Minibinder design against a bacterial META domain-containing protein

The target is a bacterial META domain-containing protein, and the sequence used may cover just one domain of it. The site is a stretch of beta sheet with an exposed edge strand and a largely hydrophobic face, bordered by charged residues.

Target sequence: MKALILNFFVALLSFGLNTCTKNPAAVADKVLVDTEWNLLSFEVIGVGESDRGSDGIFLFFKKDSTFKGRSSTNSYYGIYEAGRDDSLYIDIIASTKVGVPAGSRYGEYLQALRNSSAYEIEKKKLRIIYDDRTKALNFKAE

Starting binder, 67 residues: RRFYVYDDDRDAGRRPRRIPPDDDDDYDAVDPDDDDDGVYIYVRGNRPRFRRNRRRIIRRYRRIFRR

Modelled complex:
Amino acid sequence: MKALILNFFVALLSFGLNTCTKNPAAVADKVLVDTEWNLLSFEVIGVGESDRGSDGIFLFFKKDSTFKGRSSTNSYYGIYEAGRDDSLYIDIIASTKVGVPAGSRYGEYLQALRNSSAYEIEKKKLRIIYDDRTKALNFKAE
Amino acid sequence: RRFYVYDDDRDAGRRPRRIPPDDDDDYDAVDPDDDDDGVYIYVRGNRPRFRRNRRRIIRRYRRIFRR
């Protein structure tokens, strides 16, 4: 009976509207700016990732197209551009170069930022894509 | 504190230029000491709209990185 099928679809739509008011998917994602991003790992895409050398590095993008951050021993600042197409371009980085510990990946981190081209956000995770889309920096929001 | 600039990030073998303290435009290429606690500025590519603001940006960083 066609009328019974139509009533079934209307009932499903009404039930779905009630459940949709509690779906947090769009609200759960962090925004790139005004978020403290803590570095978790360096990734080779399709191969693996390592948290070695990531400790103590954070990144903070401001609404005025500047960013700042720290390592355990150094501070850095810069200028970026981010597009609606998830493009990312780091125009300038200024950093101190003091007392970098043995085994540190801070120099590599700054080079990765200078070679970045895109970013992705899912929930509290930020992924910055660099080196011609072959590598990524993985961050978690504070 | 000393300020240095790399204005082409495509060549790892390049020496940075030292930014003089008195806003002199003559930037000399130097070999900084390994233990120099200077500020290093990396400018990515030749983005014309950002090259016009280089001096303003350097002045801002001199304020930020004061001891």

The binder's second strand and the loop after it pair with the backbone of target D91, I93 and S95, while its helix lies across target Y77, I79, I92 and A94. All structures here are computed models, and all binding outcomes are predictions drawn from them rather than measurements. Each trial mutates the incumbent, the best design so far, and is compared with it. Residues belong to the binder unless marked as the target's.

1. D8->E + R44->P. Both sit in loops. D8 has no steady partner, while R44 rests against target Y89 and D91 and hydrogen-bonds to the backbones of target D91 and R114. Scored against the target, the variant shows a large loss in predicted affinity, and no reliable bound arrangement emerges. Proline lacks a backbone NH and may disrupt the strand pairing, though this trial cannot separate the mutations.

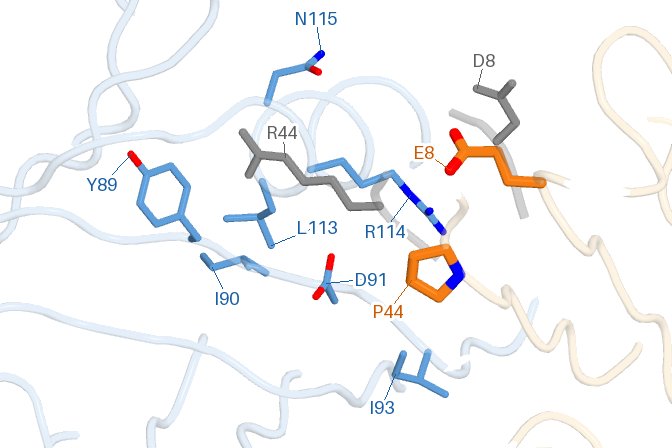
D8->E + R44->P near target Y89, D91 and R114, with old side chains in gray, new ones in orange and target residues in blue. Each close-up shows one of several predicted models, with close polar atoms joined by dashes; the text follows the consensus of the predictions, so the two can differ.

2. Y40->H + F50->Y. Strand residue Y40 pairs with the backbone of target S95 and leans on target K97; helix residue F50 touches target I79 and D91. Due to these mutations, the modelled interaction is undermined. H40 keeps the same partners and Y50 adds target I92, so the contacts do not explain the loss.

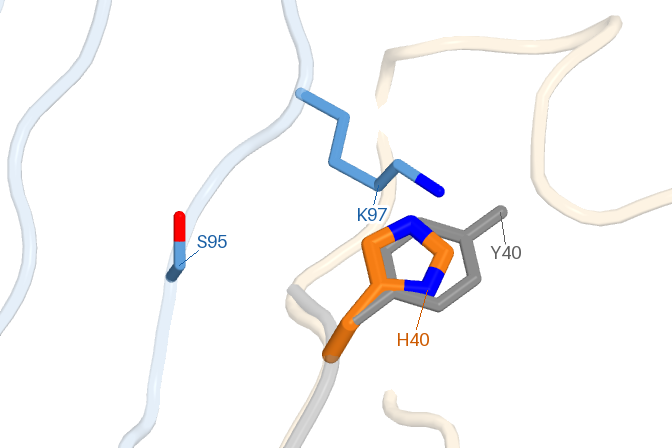
Y40->H beside target S95 and K97.

3. Y61->N + F65->K. On the helix, Y61 covers target Y77, I92 and A94, and F65 covers target Y77, A94 and T96. With this pair, the binder is predicted to grip the target far worse. It cannot be placed with confidence, probably because polar side chains are poor substitutes for rings on this hydrophobic patch.

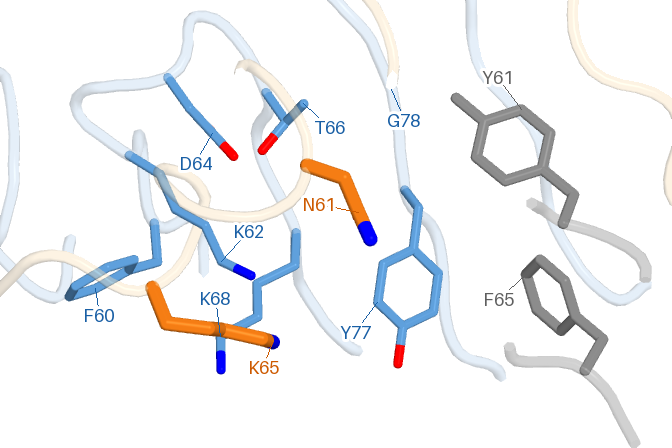
Y61->N + F65->K overlaid on the incumbent's pose, near target T66, K68 and Y77.

4. Y42->L + R60->H. Strand residue Y42 pairs with the backbone of target I93 and lies against target R114; helix residue R60 only grazes target T66. Applied to this binder, the mutations are predicted to be highly detrimental to binding. The model finds no convincing complex. Leucine may lack the flat surface that suits the target arginine, although a contribution from H60 cannot be excluded.

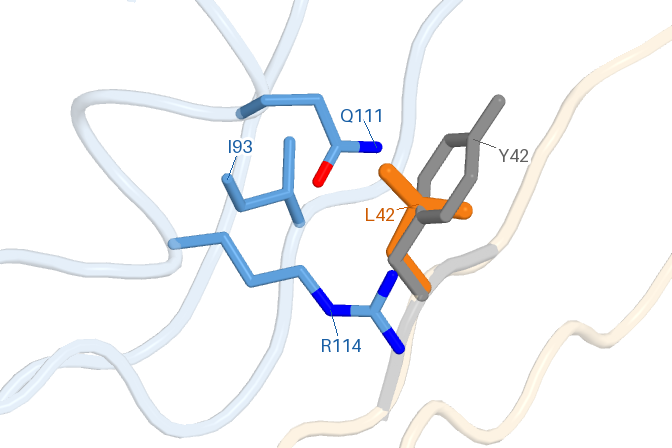
Y42->L among target I93, Q111 and R114.

5. I64->Y + F65->L. Both helix residues touch target Y77, and F65 also reaches target A94 and T96. This variant shows a loss in predicted affinity. Y64 adds target K68, but L65 retains only target Y77, and F50 slips off target I79. Leucine plausibly leaves bare some of the surface that the phenyl ring covers, though neither mutation is tested alone.

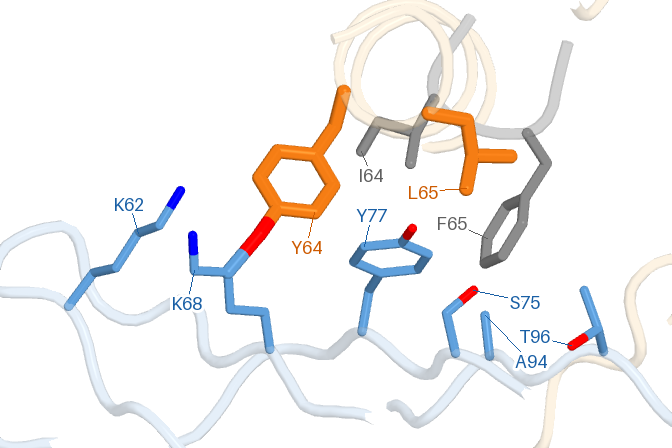
I64->Y + F65->L with target K68, Y77, A94 and T96.

6. N46->R. This loop residue makes no lasting contact with the target. Due to the mutation, the modelled interaction is severely undermined, and the binder's position becomes uncertain. Contacts offer no explanation; asparagine may support the turn between strand and helix.

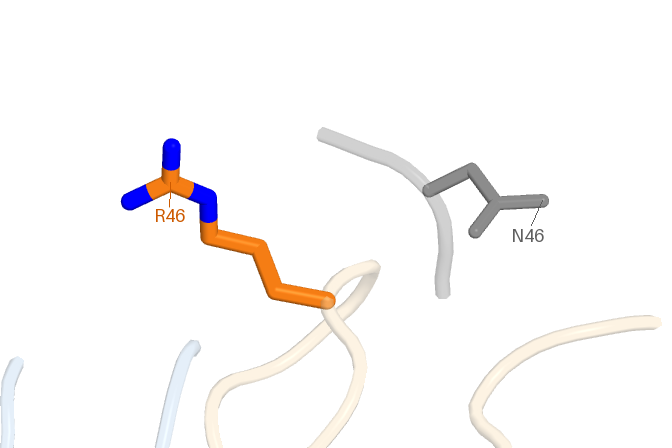
N46->R overlaid on the incumbent's pose, with no target residue close enough to draw.

7. D36->P. In the loop before the pairing strand, D36 brushes target K97. With proline here, the binder is expected to grip the target worse. P36 skims target V98, Y6 gains a hydrogen bond to target K97 and D9 a salt bridge to target R114, but F50 leaves target I79 and D91. A stiffer loop may shift the binder in a way the new polar contacts do not repay.

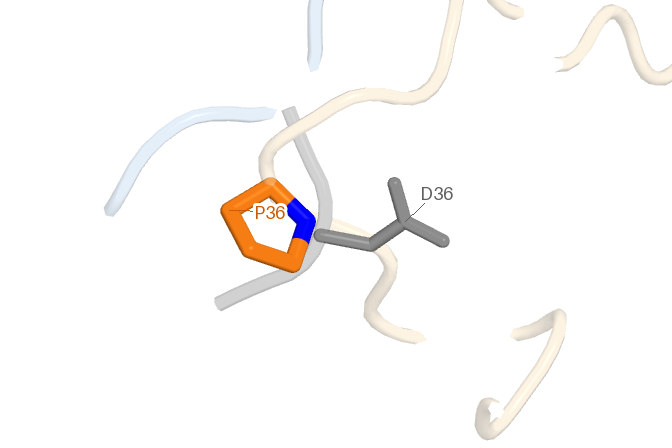
D36->P with the incumbent overlaid on the variant's pose and no target residue within drawing range.

8. R44->P. The arginine that engages target Y89, D91 and R114 now changes alone. The mutation is predicted to be detrimental to binding, though less so than the pair in trial 1. P44 still touches target D91 but loses the hydrogen bonds. Y6 gains one to target K97, while I41, R47 and F50 part from target A94, E81 and I79, respectively. R44 therefore seems to anchor the end of the paired strand.

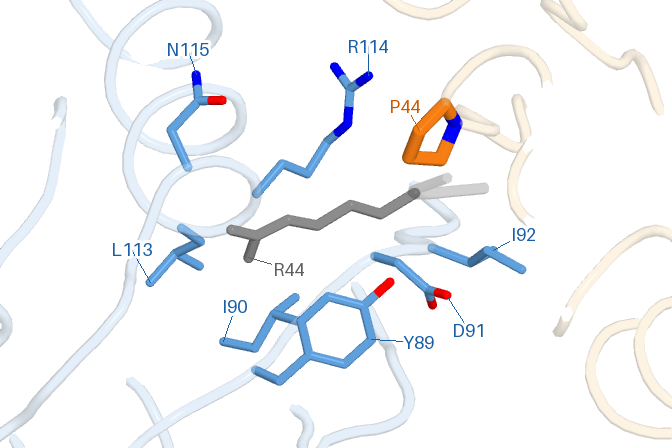
R44->P beside target Y89, D91 and R114.

9. I41->T + R60->N. Strand residue I41 sits on target A94, and R60 lightly touches target T66. Scored against the target, the variant shows a large drop in predicted affinity, with no dependable binding geometry. A smaller, more polar residue at 41 may weaken packing around the strand, but its effect is not isolated.

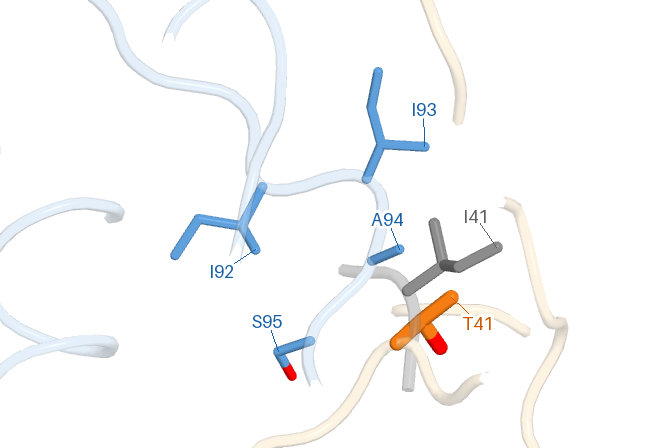
I41->T next to target I92, I93, A94 and S95.

10. R14->P + R60->Y. Loop residue R14 has no regular target partner, and R60 just reaches target T66. The modelled interaction is essentially undisturbed, and the incumbent stays. Neither new residue holds a contact, which suggests that both positions are peripheral.

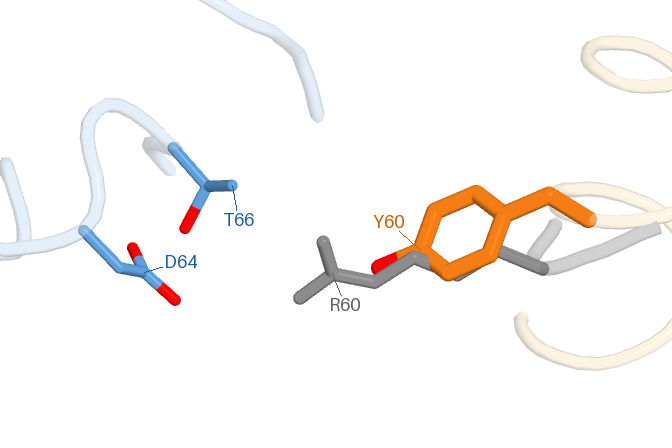
R60->Y near target D64 and T66.

11. R47->S. In the loop before the helix, R47 forms a salt bridge with target E81 and rests on target Y89. With serine, the binder is predicted to grip the target better, and this variant becomes the incumbent. S47 hydrogen-bonds to target D91. Nearby R49 gains packing on target I79 and a salt bridge to target D91, while F50 gives up both partners. The small side chain may let the start of the helix settle differently around the target aspartate.

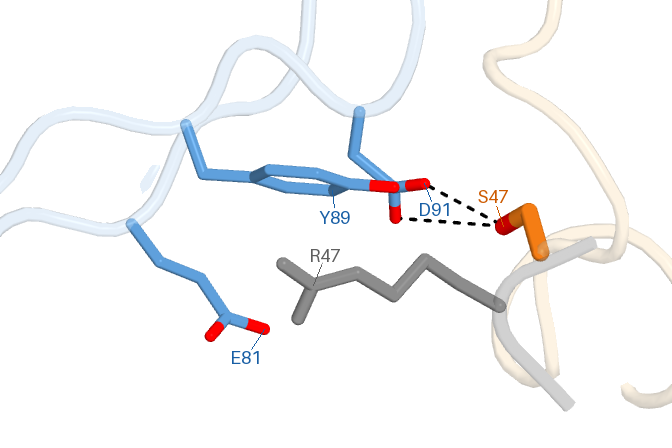
R47->S with target E81, Y89 and D91.

12. V39->A + Y61->L. Strand residue V39 skirts target A94, S95 and T96, and in the new incumbent Y61 rests on target A94. Applied together, the mutations are predicted to be strongly detrimental to binding. No well-defined complex results. As in trial 3, losing the ring at 61 is a plausible cause, though alanine could also destabilize the strand.

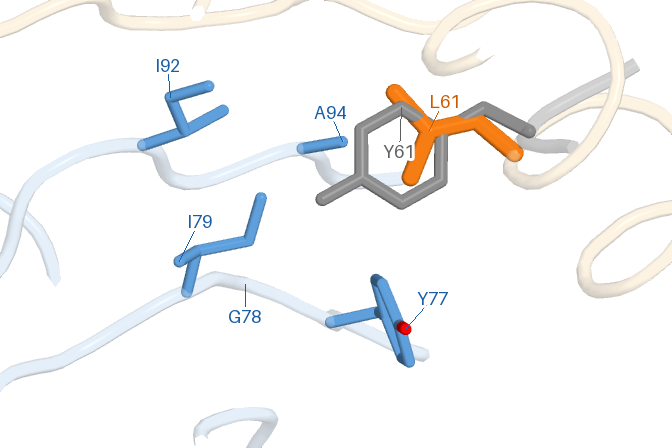
Y61->L near target Y77, I92 and A94.

13. R60->K. In the incumbent, R60 lies close to the like charge of target K62. The variant shows essentially no change in predicted affinity and is not kept. K60 makes glancing contact with target T66; exchanging positive residues at the rim probably alters little.

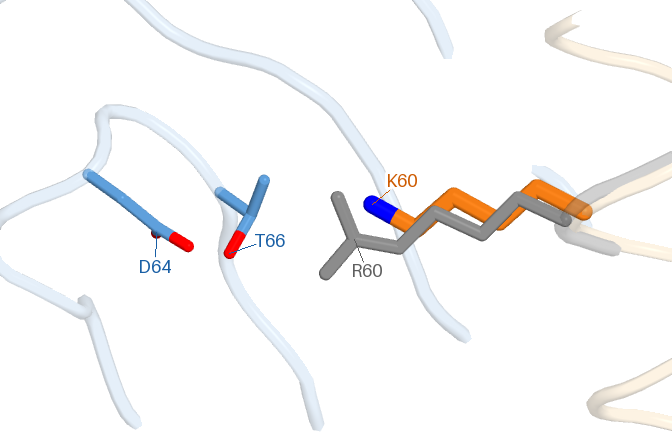
R60->K near target D64 and T66.

14. I64->T. I64 leans on target Y77 from near the helix end. The mutation leaves the modelled interaction about as it is, so I64 stays. T64 touches the same ring, suggesting that a smaller branched side chain suffices.

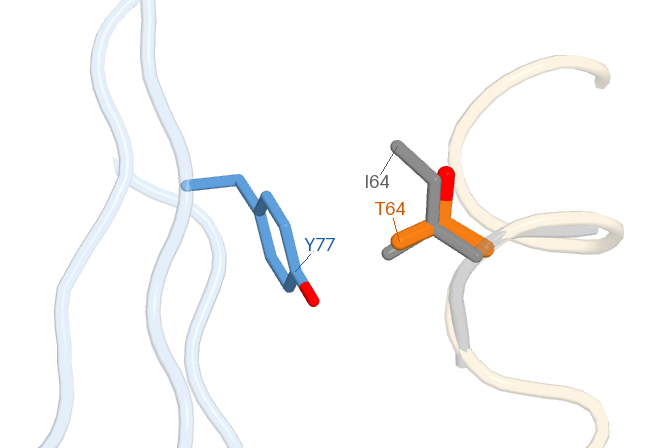
I64->T beside target Y77.

15. I64->V + F65->L. I64 contacts target Y77, while F65 spans target S75, Y77, A94 and T96. With both shortened, the binder is expected to grip the target far worse, and its placement is unresolved. Since position 64 tolerates threonine and trial 5 also includes L65, the missing phenyl ring is the likelier cause.

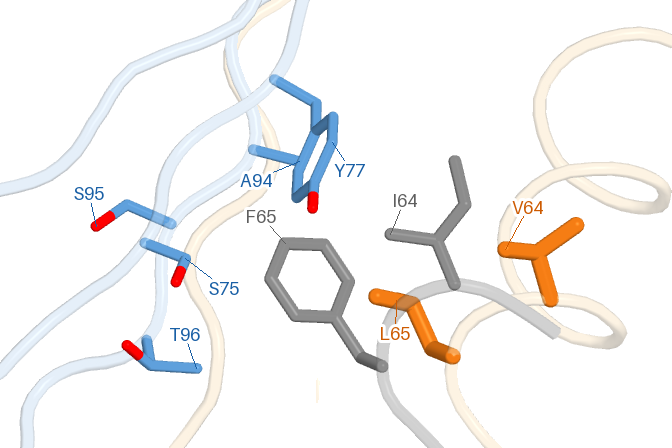
I64->V + F65->L overlaid on the incumbent's pose, with target S75, Y77, A94 and T96.

16. D8->E + Y61->F. In the incumbent, D8 forms a salt bridge with target R114, and Y61 touches target A94. Applied to this binder, the pair is predicted to be beneficial for binding, and both mutations are kept. E8 maintains the salt bridge, and F61 covers target Y77, I92 and A94. S47 also nestles against target D91, and R49 against target E81 and I92. Dropping the hydroxyl may seat the ring better on the hydrophobic face, and glutamate's reach may help, but neither can be credited alone.

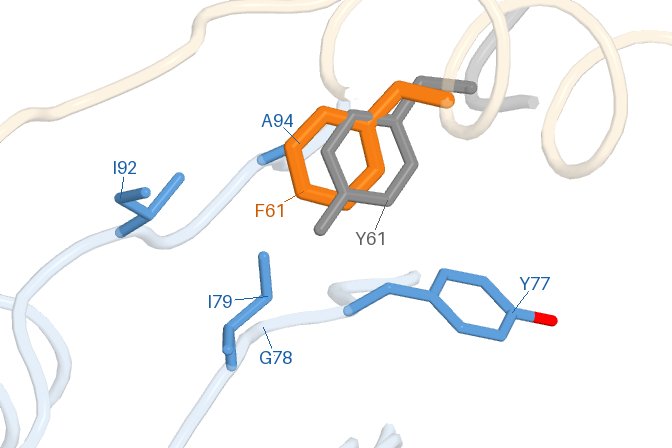
Y61->F among target Y77, I79, I92 and A94.

The best design overall carries D8->E + R47->S + Y61->F. It is predicted to bind far better than the starting binder, and its interface is modelled with confidence.

Final binder: RRFYVYDEDRDAGRRPRRIPPDDDDDYDAVDPDDDDDGVYIYVRGNSPRFRRNRRRIIRRFRRIFRR

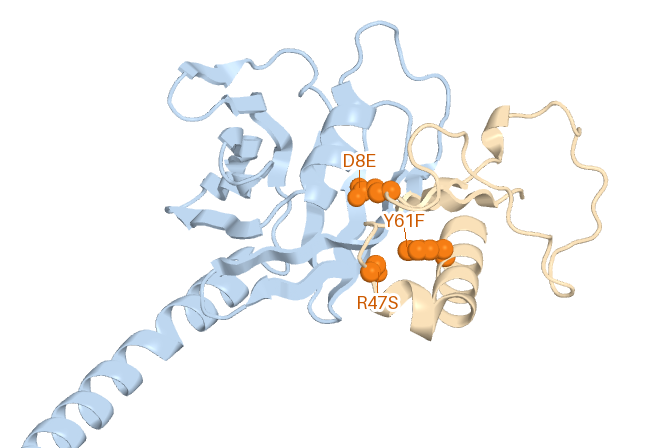
The whole final complex, with the target in pale blue, the binder in pale orange and side chains that differ from the start as orange spheres.

The predictions favor a binder that extends the target's sheet, with Y40, Y42 and R44 bonding to the backbones of target S95, I93 and D91. Tyrosines at 40 and 42 suit the long side chains of target K97 and R114, and a hydrophobic residue at 41 appears worth keeping. On the helix, they favor phenyl rings at 61 and 65 over target Y77 and A94, supported by hydrophobic F50 and I57 around target I92. At the borders, they favor a small hydrogen-bonding residue at 47, arginine at 49 facing target E81 and D91, and an acidic residue at 8 facing target R114.

Positions 14, 60 and 64 tolerate some substitutions. The predictions argue against proline at 36 or 44 and arginine at 46, so even loop residues with little target contact need care. Every variant that removes an aromatic ring at 42, 61 or 65 is also predicted to bind worse, although each carries a second mutation.